Tuning a minibinder against an Rrf2 family regulator

The target is an Rrf2 family transcriptional regulator from Nitriliruptoria, possibly just one domain of it. Its site combines largely nonpolar helical surfaces with the start of the chain and a loop bearing leucine and arginine. The binder has 70 residues and three helices.

Target sequence: MKLTLGRRADYSVRAVLDLARHHGRGRRTARAIAAEMAVPATYLPALLAELVRAELVVSVAGRSGGYELARAPETISLLEVIEAVDEDPPRECVLRGGPCRWQDACAVHEPLGEAREALRASLAGATFAELVRRDRELESAETVPEGAGSGGAAG

Starting binder: SEQEEEFLELAEYLFEEAERIAGRNPQLAEAVREIVDWLYRNYDNFDEREQRRMIRILYFLVWVIRIMGR

The predicted pose of the binder on its target:
């Protein structure tokens, strides 16, 4: 995994987060996802197509169609979504690009390599069910009165 | 320079955020702190192109913390 993020990965994670929030509560149109998650509408159809090819999202055609997760949110990791939409080139030097010229003596390769693997493990452990749950807990911990919004018994 | 100032602002922000999340996600906090500390100590040892890549790494870490540290 690279230590850099493209816009494609950011927008794809937002799209999957929206679908995870609505999992089991009906399909989402691309328009609704774009509006809710602030993803440019011009980018989203191509990103959703990639997520469908990666079998993380399913698309249903027709007037009542839309998108939904292909699997339960607790089975989809943040890392899976990042890697589904990014190229995964041969290992390269994080700072210089290309092969590391001093593989055994490179001051960059060893220290950042270990921290990168630790970060990758954290991303692999972060499921979309957990991400949605954390969002709901943060909203509940805020001092906003529960009556200010629709308190849903239906979830 | 503007590039160096941007780097220092991002590094400071990330050090503060790693401390904020350390109780809830100590493994992520430690990984972020190790990366940012190494980049901070070595910034001047690299050329301008490499320094721009360091800044991109810091932006990635900001994004990760915003998603996972909520």
């Amino acid at each position: 995994m690279k230590l850099t993020l493209g816009r494609r990965a950011d927008y794809s994670v937002r799209a999957v987060l929206d679908l995870a929030r609505h999992h089991g509560r009906g399909r989402r149109t691309a328009r609704a996802i774009a509006a809710e998650m602030a993803v440019p509408a011009t980018y989203l159809p191509a990103l959703l197509a990639e997520l469908v090819r990666a079998e993380l999202v399913v698309s249903v055609a027709g007037r009542s169609g839309g998108y939904e997760l292909a699997r339960a949110p607790e089975t989809i990791s943040l890392l899976e979504v990042i890697e589904a939409v990014d190229e995964d080139p041969p290992r390269e030097c994080v700072l210089r690009g290309g092969p590391c010229r001093w593989q055994d003596a490179c001051a960059v390769h060893e220290p950042l390599g270990e921290a990168r693997e630790a970060l990758r493990a954290s991303l692999a452990g972060a499921t979309f069910a957990e991400l949605v749950r954390r969002d709901r807990e943060l909203e509940s911990a805020e001092t906003v009165p529960e009556g200010a919004g629709s308190g849903g018994a239906a979830g | 320079s503007e590039q160096e100032e941007e780097f220092l602002e991002l590094a400071e922000y990330l050090f503060e955020e790693a401390e904020r999340i350390a109780g809830r996600n100590p493994q992520l906090a430690e990984a972020v702190r190790e990366i940012v500390d190494w980049l901070y100590r070595n910034y001047d040892n690299f050329d301008e192109r490499e320094q721009r890549r360091m800044i991109r790494i810091l932006y990635f870490l900001v994004w990760v913390i915003r998603i996972m540290g909520r």

All structures and effects on binding here are computed, not measured. Each design is compared with the working design, the best so far, which begins as the starting binder. Mutations are always in the binder, and the residues they touch belong to the target.

Binder Met54, in the third helix, packs on target Leu95, and the terminal Arg70 on Leu138. Could M54I with R70L tighten the modelled hold?

Result: No, the predicted hold stays similar, and the working design stands. Ile54 still meets Leu95, while Leu70 only grazes Arg134. Isoleucine seems an adequate nonpolar substitute, and the terminal arginine looks dispensable.

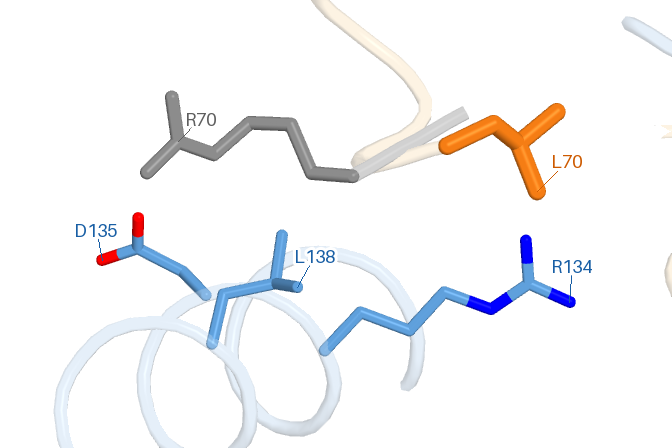
R70L near target Arg134 and Leu138, with the old side chain gray, the new one orange and target residues blue, as in every close-up. The close-ups each come from a single predicted structure, whose polar contacts are dashed; the text follows the consensus of the predictions, so the two can differ.

Ala31, in the binder's second helix, touches target Ala118 and Leu119. In the third, Arg53 packs on Leu95 and Arg96 and hydrogen-bonds to the Leu95 backbone, while Phe60 covers Met1, Leu3, Thr4, Leu5 and Leu119. Arg70 meets Leu138. Is predicted binding better after A31W, R53I, F60Y and R70W?

Result: No, it is predicted to be far worse, with no reliable bound arrangement. Tryptophan may crowd alanine's space, or tyrosine may bury a hydroxyl, but the causes cannot be separated.

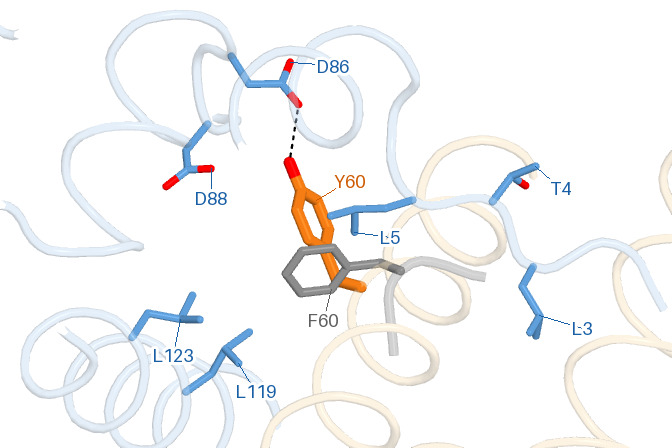
F60Y among target Leu3, Thr4, Leu5 and Leu119.

Binder loop residue Asn25 has no steady partner, and Leu61 in the third helix just brushes target Leu119. Would N25Q with L61A make a stronger or weaker predicted binder?

Result: Much weaker in the model, which cannot place it confidently. Such sparse contacts do not explain this, though Leu61 may support the binder's own fold.

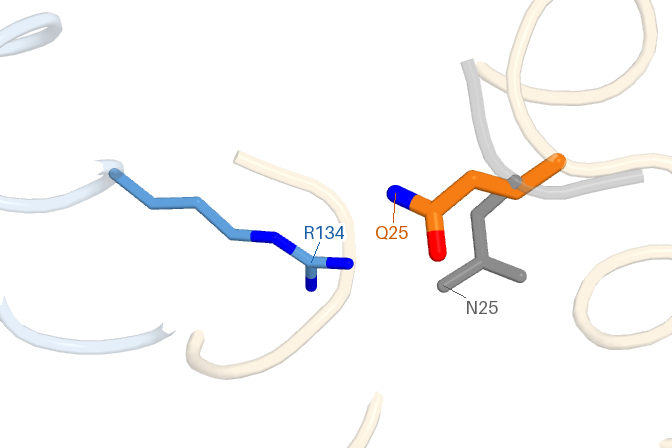
N25Q near target Arg134.

Binder Leu28, in the second helix, lightly touches target Leu119 and Ser122. Glu50, in the third, packs on Arg96 and forms a salt bridge with it. Imagine adding only L28Q and E50I. How would the computed affinity compare?

Result: Far lower predicted affinity. Gln28 hydrogen-bonds to Ser122 and Ile50 packs on Leu95 and Arg96, but the salt bridge goes, as does binder Met54's contact with Leu95. Exchanging polar and nonpolar character may disturb packing at either position.

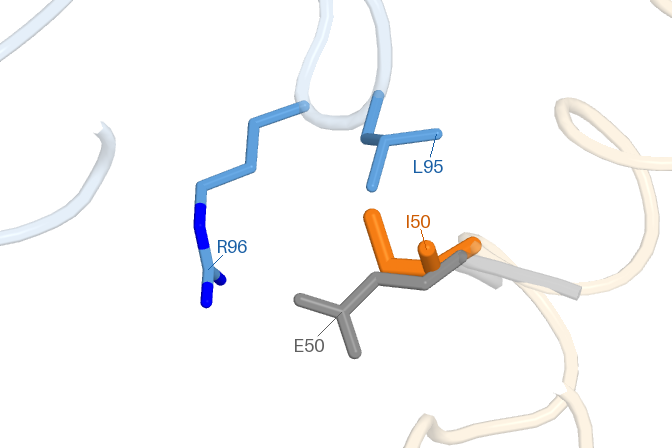
E50I beside target Leu95 and Arg96.

Binder Trp63, in the third helix, packs on target Leu5, Asp10, Val13 and Ile82 and hydrogen-bonds to Asp10. Arg70 rests on Leu138. Do W63H and R70I help, hurt or leave the prediction alone?

Result: They hurt predicted binding greatly. His63 keeps only packing on Asp10, and Ile70 barely reaches Arg134. Since a similar swap at 70 was tolerated, the likelier cause is a ring too small and polar for tryptophan's pocket.

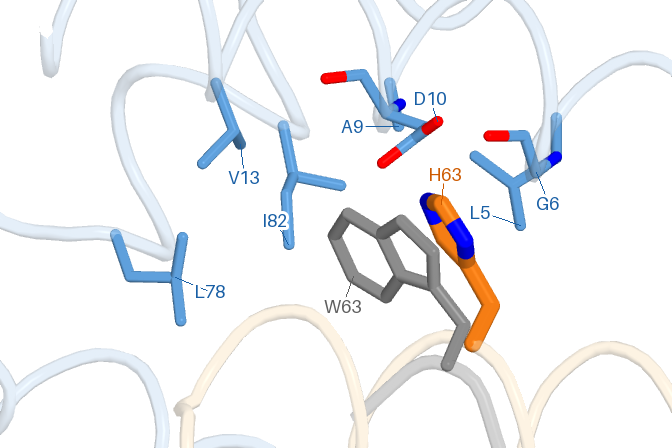
W63H among target Leu5, Asp10, Val13 and Ile82.

Binder Ile35, in the second helix, lies against target Leu112 and Ala115, and loop residue Phe46 against Leu95, Arg96 and Val108. Could I35R with F46W give a tighter modelled hold?

Result: No, the predicted hold is far looser, and the placement uncertain. A charge on a nonpolar patch and an oversized ring are both plausible causes.

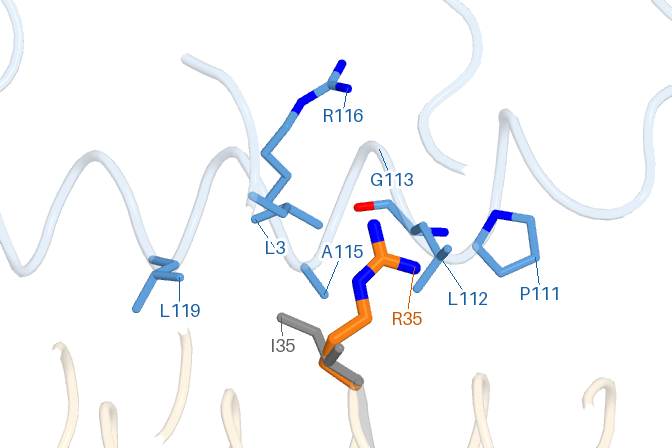
I35R, overlaid on the earlier design's pose, near target Leu112 and Ala115.

Binder Ala31 faces target Ala118 and Leu119, while Phe60 spans Leu119 and the start of the target chain. Is computed binding better after A31E and F60L?

Result: No, it is predicted to be much worse, with no dependable pose. Glutamate may be buried without a partner, and leucine may cover too little of the aromatic ring's patch.

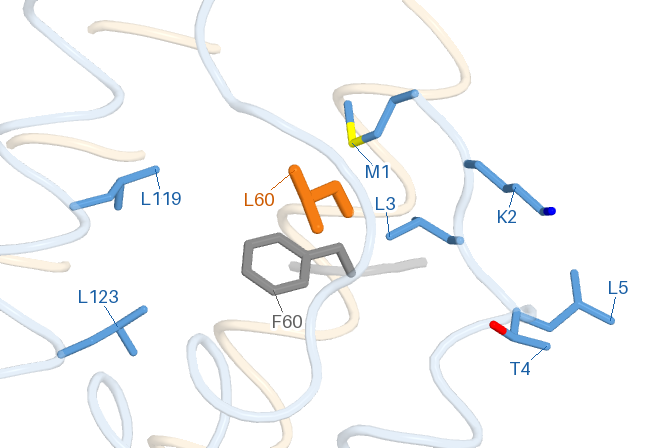
F60L among target Met1, Leu3, Leu5 and Leu119.

Binder Arg53 holds the target loop at Leu95 and Arg96, and Val64, along the same helix, touches Leu123. With R53F and V64I, would you expect a stronger or weaker binder?

Result: Neither; the prediction is comparable, so the working design stays. Phe53 gives up the backbone hydrogen bond but packs on Thr4, Val94 and Leu95, and Ile64 adds Leu119. Nonpolar contact may offset the lost bond.

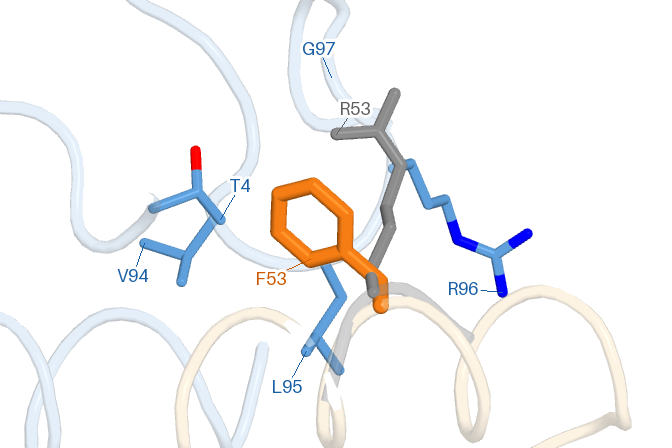
R53F near target Thr4, Val94 and Leu95.

Binder Glu50 pairs with target Arg96, and Met54 sits on Leu95. Picture a version with E50D and M54V. How would its modelled affinity compare?

Result: Lower predicted affinity. Asp50 forms salt bridges with Arg96 and Arg101, but Val54 scarcely reaches Leu95. Binder Trp38 and Phe46 also lose Leu95 and meet Trp102 instead. The shorter side chains may loosen the enclosure around Leu95.

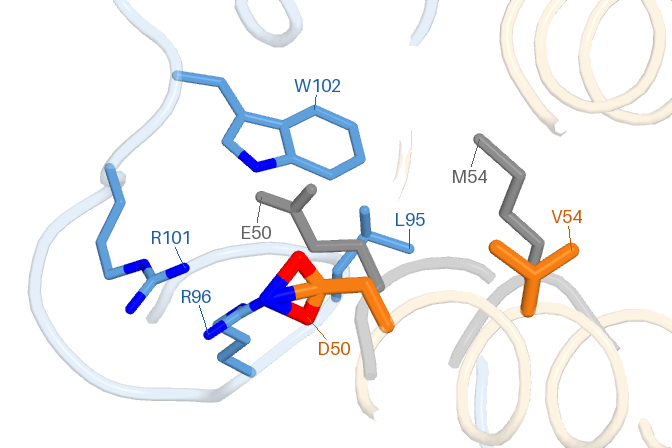
E50D and M54V near target Leu95, Arg96, Arg101 and Trp102.

In the binder's second helix, Gln27 skims target Ser122 and Ile35 touches Leu112 and Ala115. Rate the predicted effect of Q27L with I35L: helpful, harmful or neutral?

Result: Neutral in the model, so neither is kept. Leu27 finds no steady partner, and Leu35 retains only Ala115. A similarly sized nonpolar residue apparently suffices at 35.

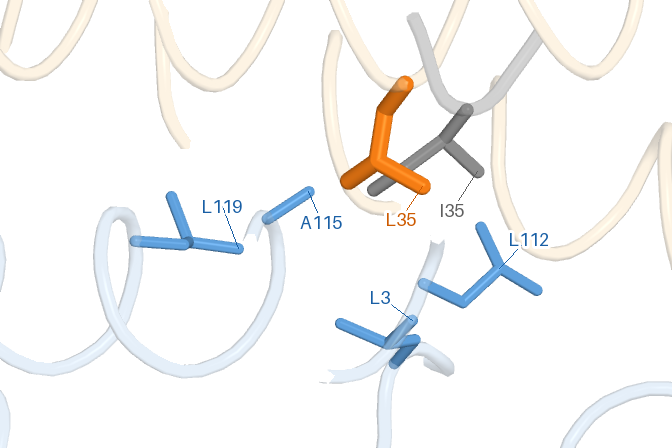
I35L near target Leu112 and Ala115.

Binder Ala31 meets target Ala118 and Leu119, Glu34 grazes Ala115, Arg56 packs on Thr4, and Arg70 on Leu138. Could A31E, E34Q, R56H and R70Q tighten the computed hold?

Result: No, a far looser hold is predicted, without a trustworthy pose. A31E has now appeared in two such designs, making a buried charge suspect, though it is never tested alone.

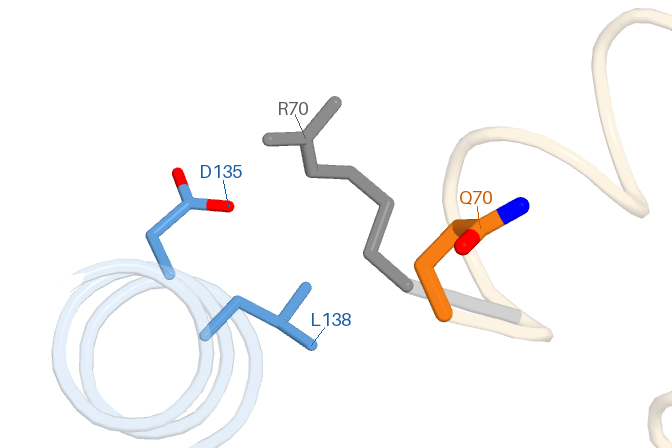
R70Q, overlaid on the earlier design's pose, near target Asp135 and Leu138.

Binder Met68, ending the third helix, packs on target Leu78, Ser122, Leu123 and Ala126, and its backbone hydrogen-bonds to Arg134. Ala31 faces Ala118 and Leu119. Is predicted binding better after A31G and M68Y?

Result: No, it is computed to be far worse, and no pose is convincing. Glycine may destabilize the helix, or rigid tyrosine may not fit where methionine bends.

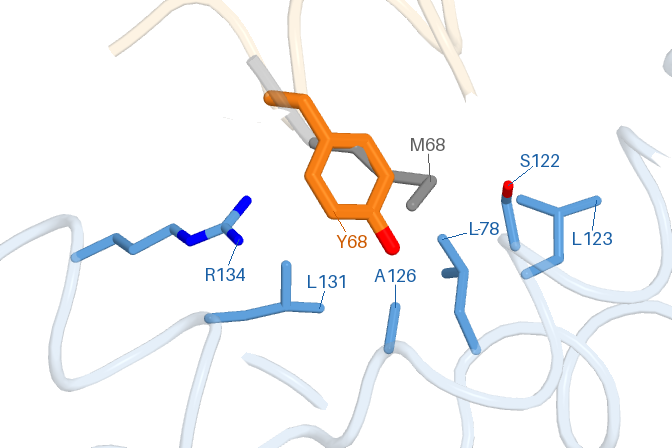
M68Y, overlaid on the earlier design's pose, among target Leu78, Ser122, Leu123 and Ala126.

Binder Gln27 brushes target Ser122, while Met68 reaches Leu78, Ser122, Leu123, Ala126 and Arg134. Would Q27N with M68I give a stronger or weaker modelled binder?

Result: Stronger, by prediction, and this becomes the working design. Asn27 still grazes Ser122, and Ile68 packs on just Ser122 and Ala126. Binder Trp63 gains Leu78 but loses packing on Asp10. The compact isoleucine may let the helix settle differently, though the contacts do not clearly explain the gain.

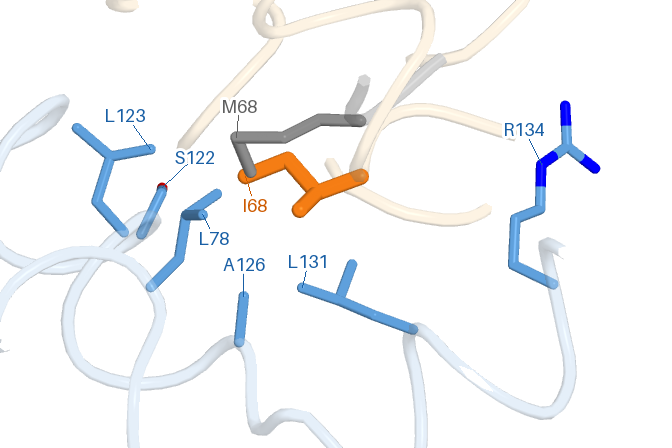
M68I near target Ser122, Leu123 and Ala126.

Binder Phe46 now packs on target Leu95, and Phe60 still covers Met1 through Leu5, apart from Lys2, plus Leu119. Imagine adding F46W and F60K. How would the predicted affinity compare?

Result: Much lower in the model, with no settled pose. Lysine would bring charge into a largely nonpolar patch, but F46W, also present in an earlier large loss, may contribute.

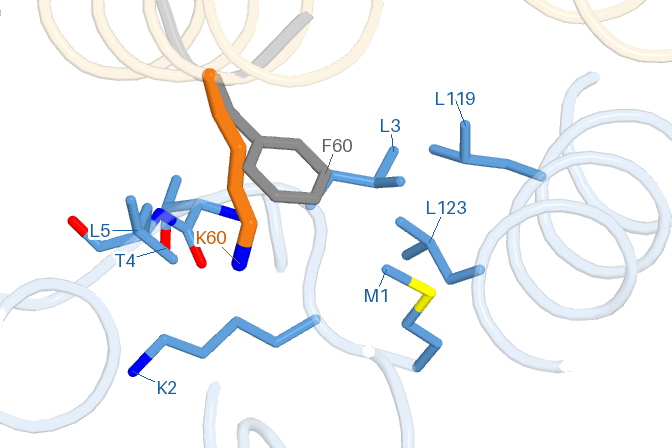
F60K, overlaid on the earlier design's pose, among target Leu3, Leu5 and Leu119.

Binder Asn27 and Leu61 lightly touch target Ser122 and Leu119, respectively. In the model, do N27A and L61Y help, hurt or make no difference?

Result: They hurt predicted binding badly, leaving the placement unresolved. Designs with smaller and larger residues at 61 have both suffered, hinting that leucine's fit matters more than its target contact suggests.

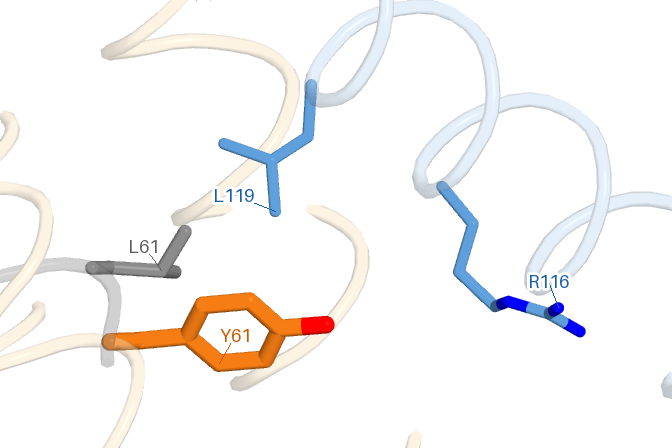
L61Y near target Arg116 and Leu119.

Binder Glu34, in the second helix, grazes target Leu112 and Ala115. Ile67, in the third, packs on Leu78 and Leu131. Could E34M with I67L give a tighter predicted hold?

Result: Yes, the modelled hold is tighter, and both join the working design. Met34 packs on Ala115, while Leu67 keeps both partners. Methionine probably suits this nonpolar surface better than a carboxylate, though leucine's shape may also help.

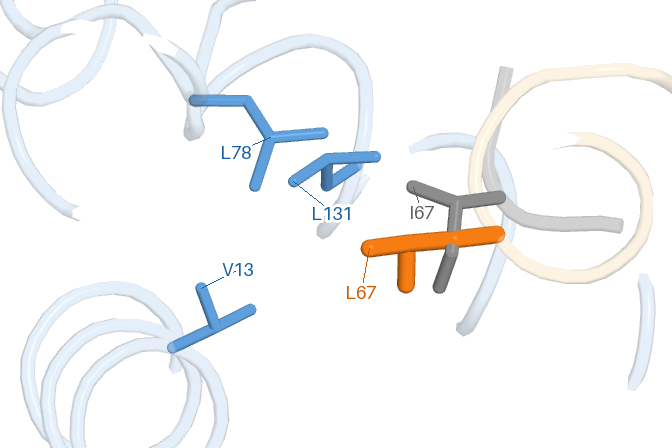
I67L near target Val13, Leu78 and Leu131.

Binder Asn25 and Glu30 have no steady partners. Leu28 now packs on target Ser122, and Glu50 on Leu95 and Arg96, with a salt bridge to the latter. Is computed binding better after N25D, L28Y, E30K and E50Q?

Result: Yes, it is predicted to be better, and all four enter the working design. Asp25 hydrogen-bonds to Ser122, and Lys30 packs on Glu114 and Ala118, forming a salt bridge with Glu114. Binder Asn27 gains packing on Ala121 and Ser122, which Ile68 no longer touches. Tyr28 and Gln50 make only light contact. The new polar pairings may outweigh the lost Arg96 bridge, but no mutation can be credited alone.

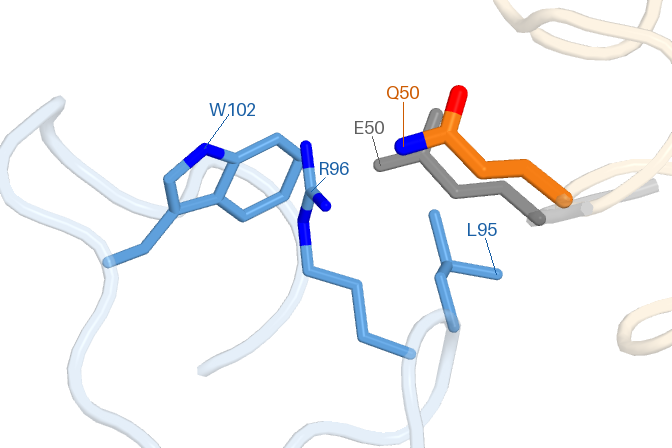
E50Q near target Leu95, Arg96 and Trp102.

Binder Ala31 sits against target Ala118 and Leu119, and Arg70 touches Leu138. Would A31I with R70E make a stronger or weaker predicted binder?

Result: Far weaker in the model, with no credible pose, so neither is kept. Isoleucine may be too bulky where the helices meet, although a negative charge at 70 could also matter.

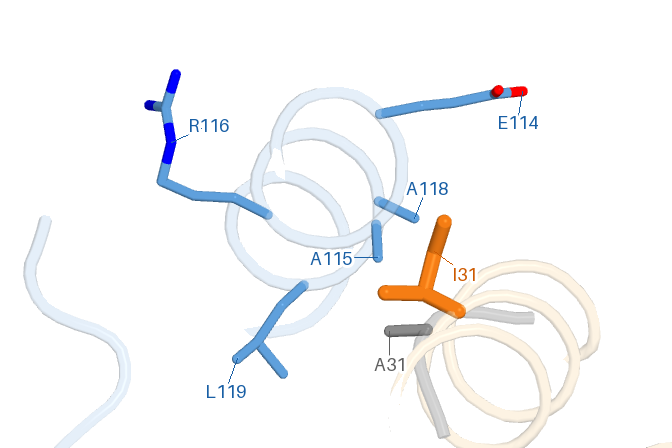
A31I, overlaid on the earlier design's pose, near target Ala115, Ala118 and Leu119.

The best design overall carries N25D, Q27N, L28Y, E30K, E34M, E50Q, I67L and M68I. It is predicted to bind far better than the start, with a confidently modelled interface.

Final binder: SEQEEEFLELAEYLFEEAERIAGRDPNYAKAVRMIVDWLYRNYDNFDERQQRRMIRILYFLVWVIRLIGR

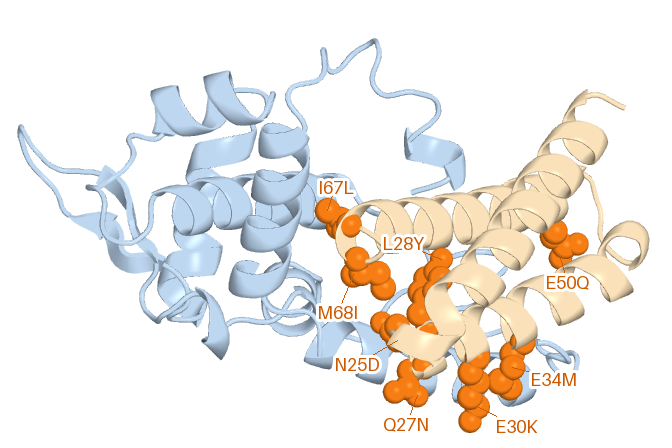
The final complex, with the target pale blue, the binder pale orange and side chains that differ from the start as orange spheres.

Every design changes several residues, so the lessons are inferences. The predictions favor a nonpolar core on the binder's third helix: Phe60 over target Leu3, Leu5 and Leu119, Trp63 filling its pocket and bonding to Asp10, and aliphatic residues at 57, 61, 64, 67 and 68. Around target Leu95, they favor Phe46 and methionine or isoleucine at binder position 54.

On the second helix, they favor alanine at 31 and nonpolar residues at 34 and 35 against target Ala115, with Trp38 on Val108 and Pro111. At the rim, the best design pairs binder Asp25 with target Ser122 and binder Lys30 with target Glu114. Binder positions 53 and 70 allow some variation, and the salt bridge from 50 appears optional.

The predictions argue against replacing binder Ala31, Phe60 or Leu61, shrinking Trp63, enlarging Phe46, putting a bulky ring at 68, or bringing charge into the nonpolar core.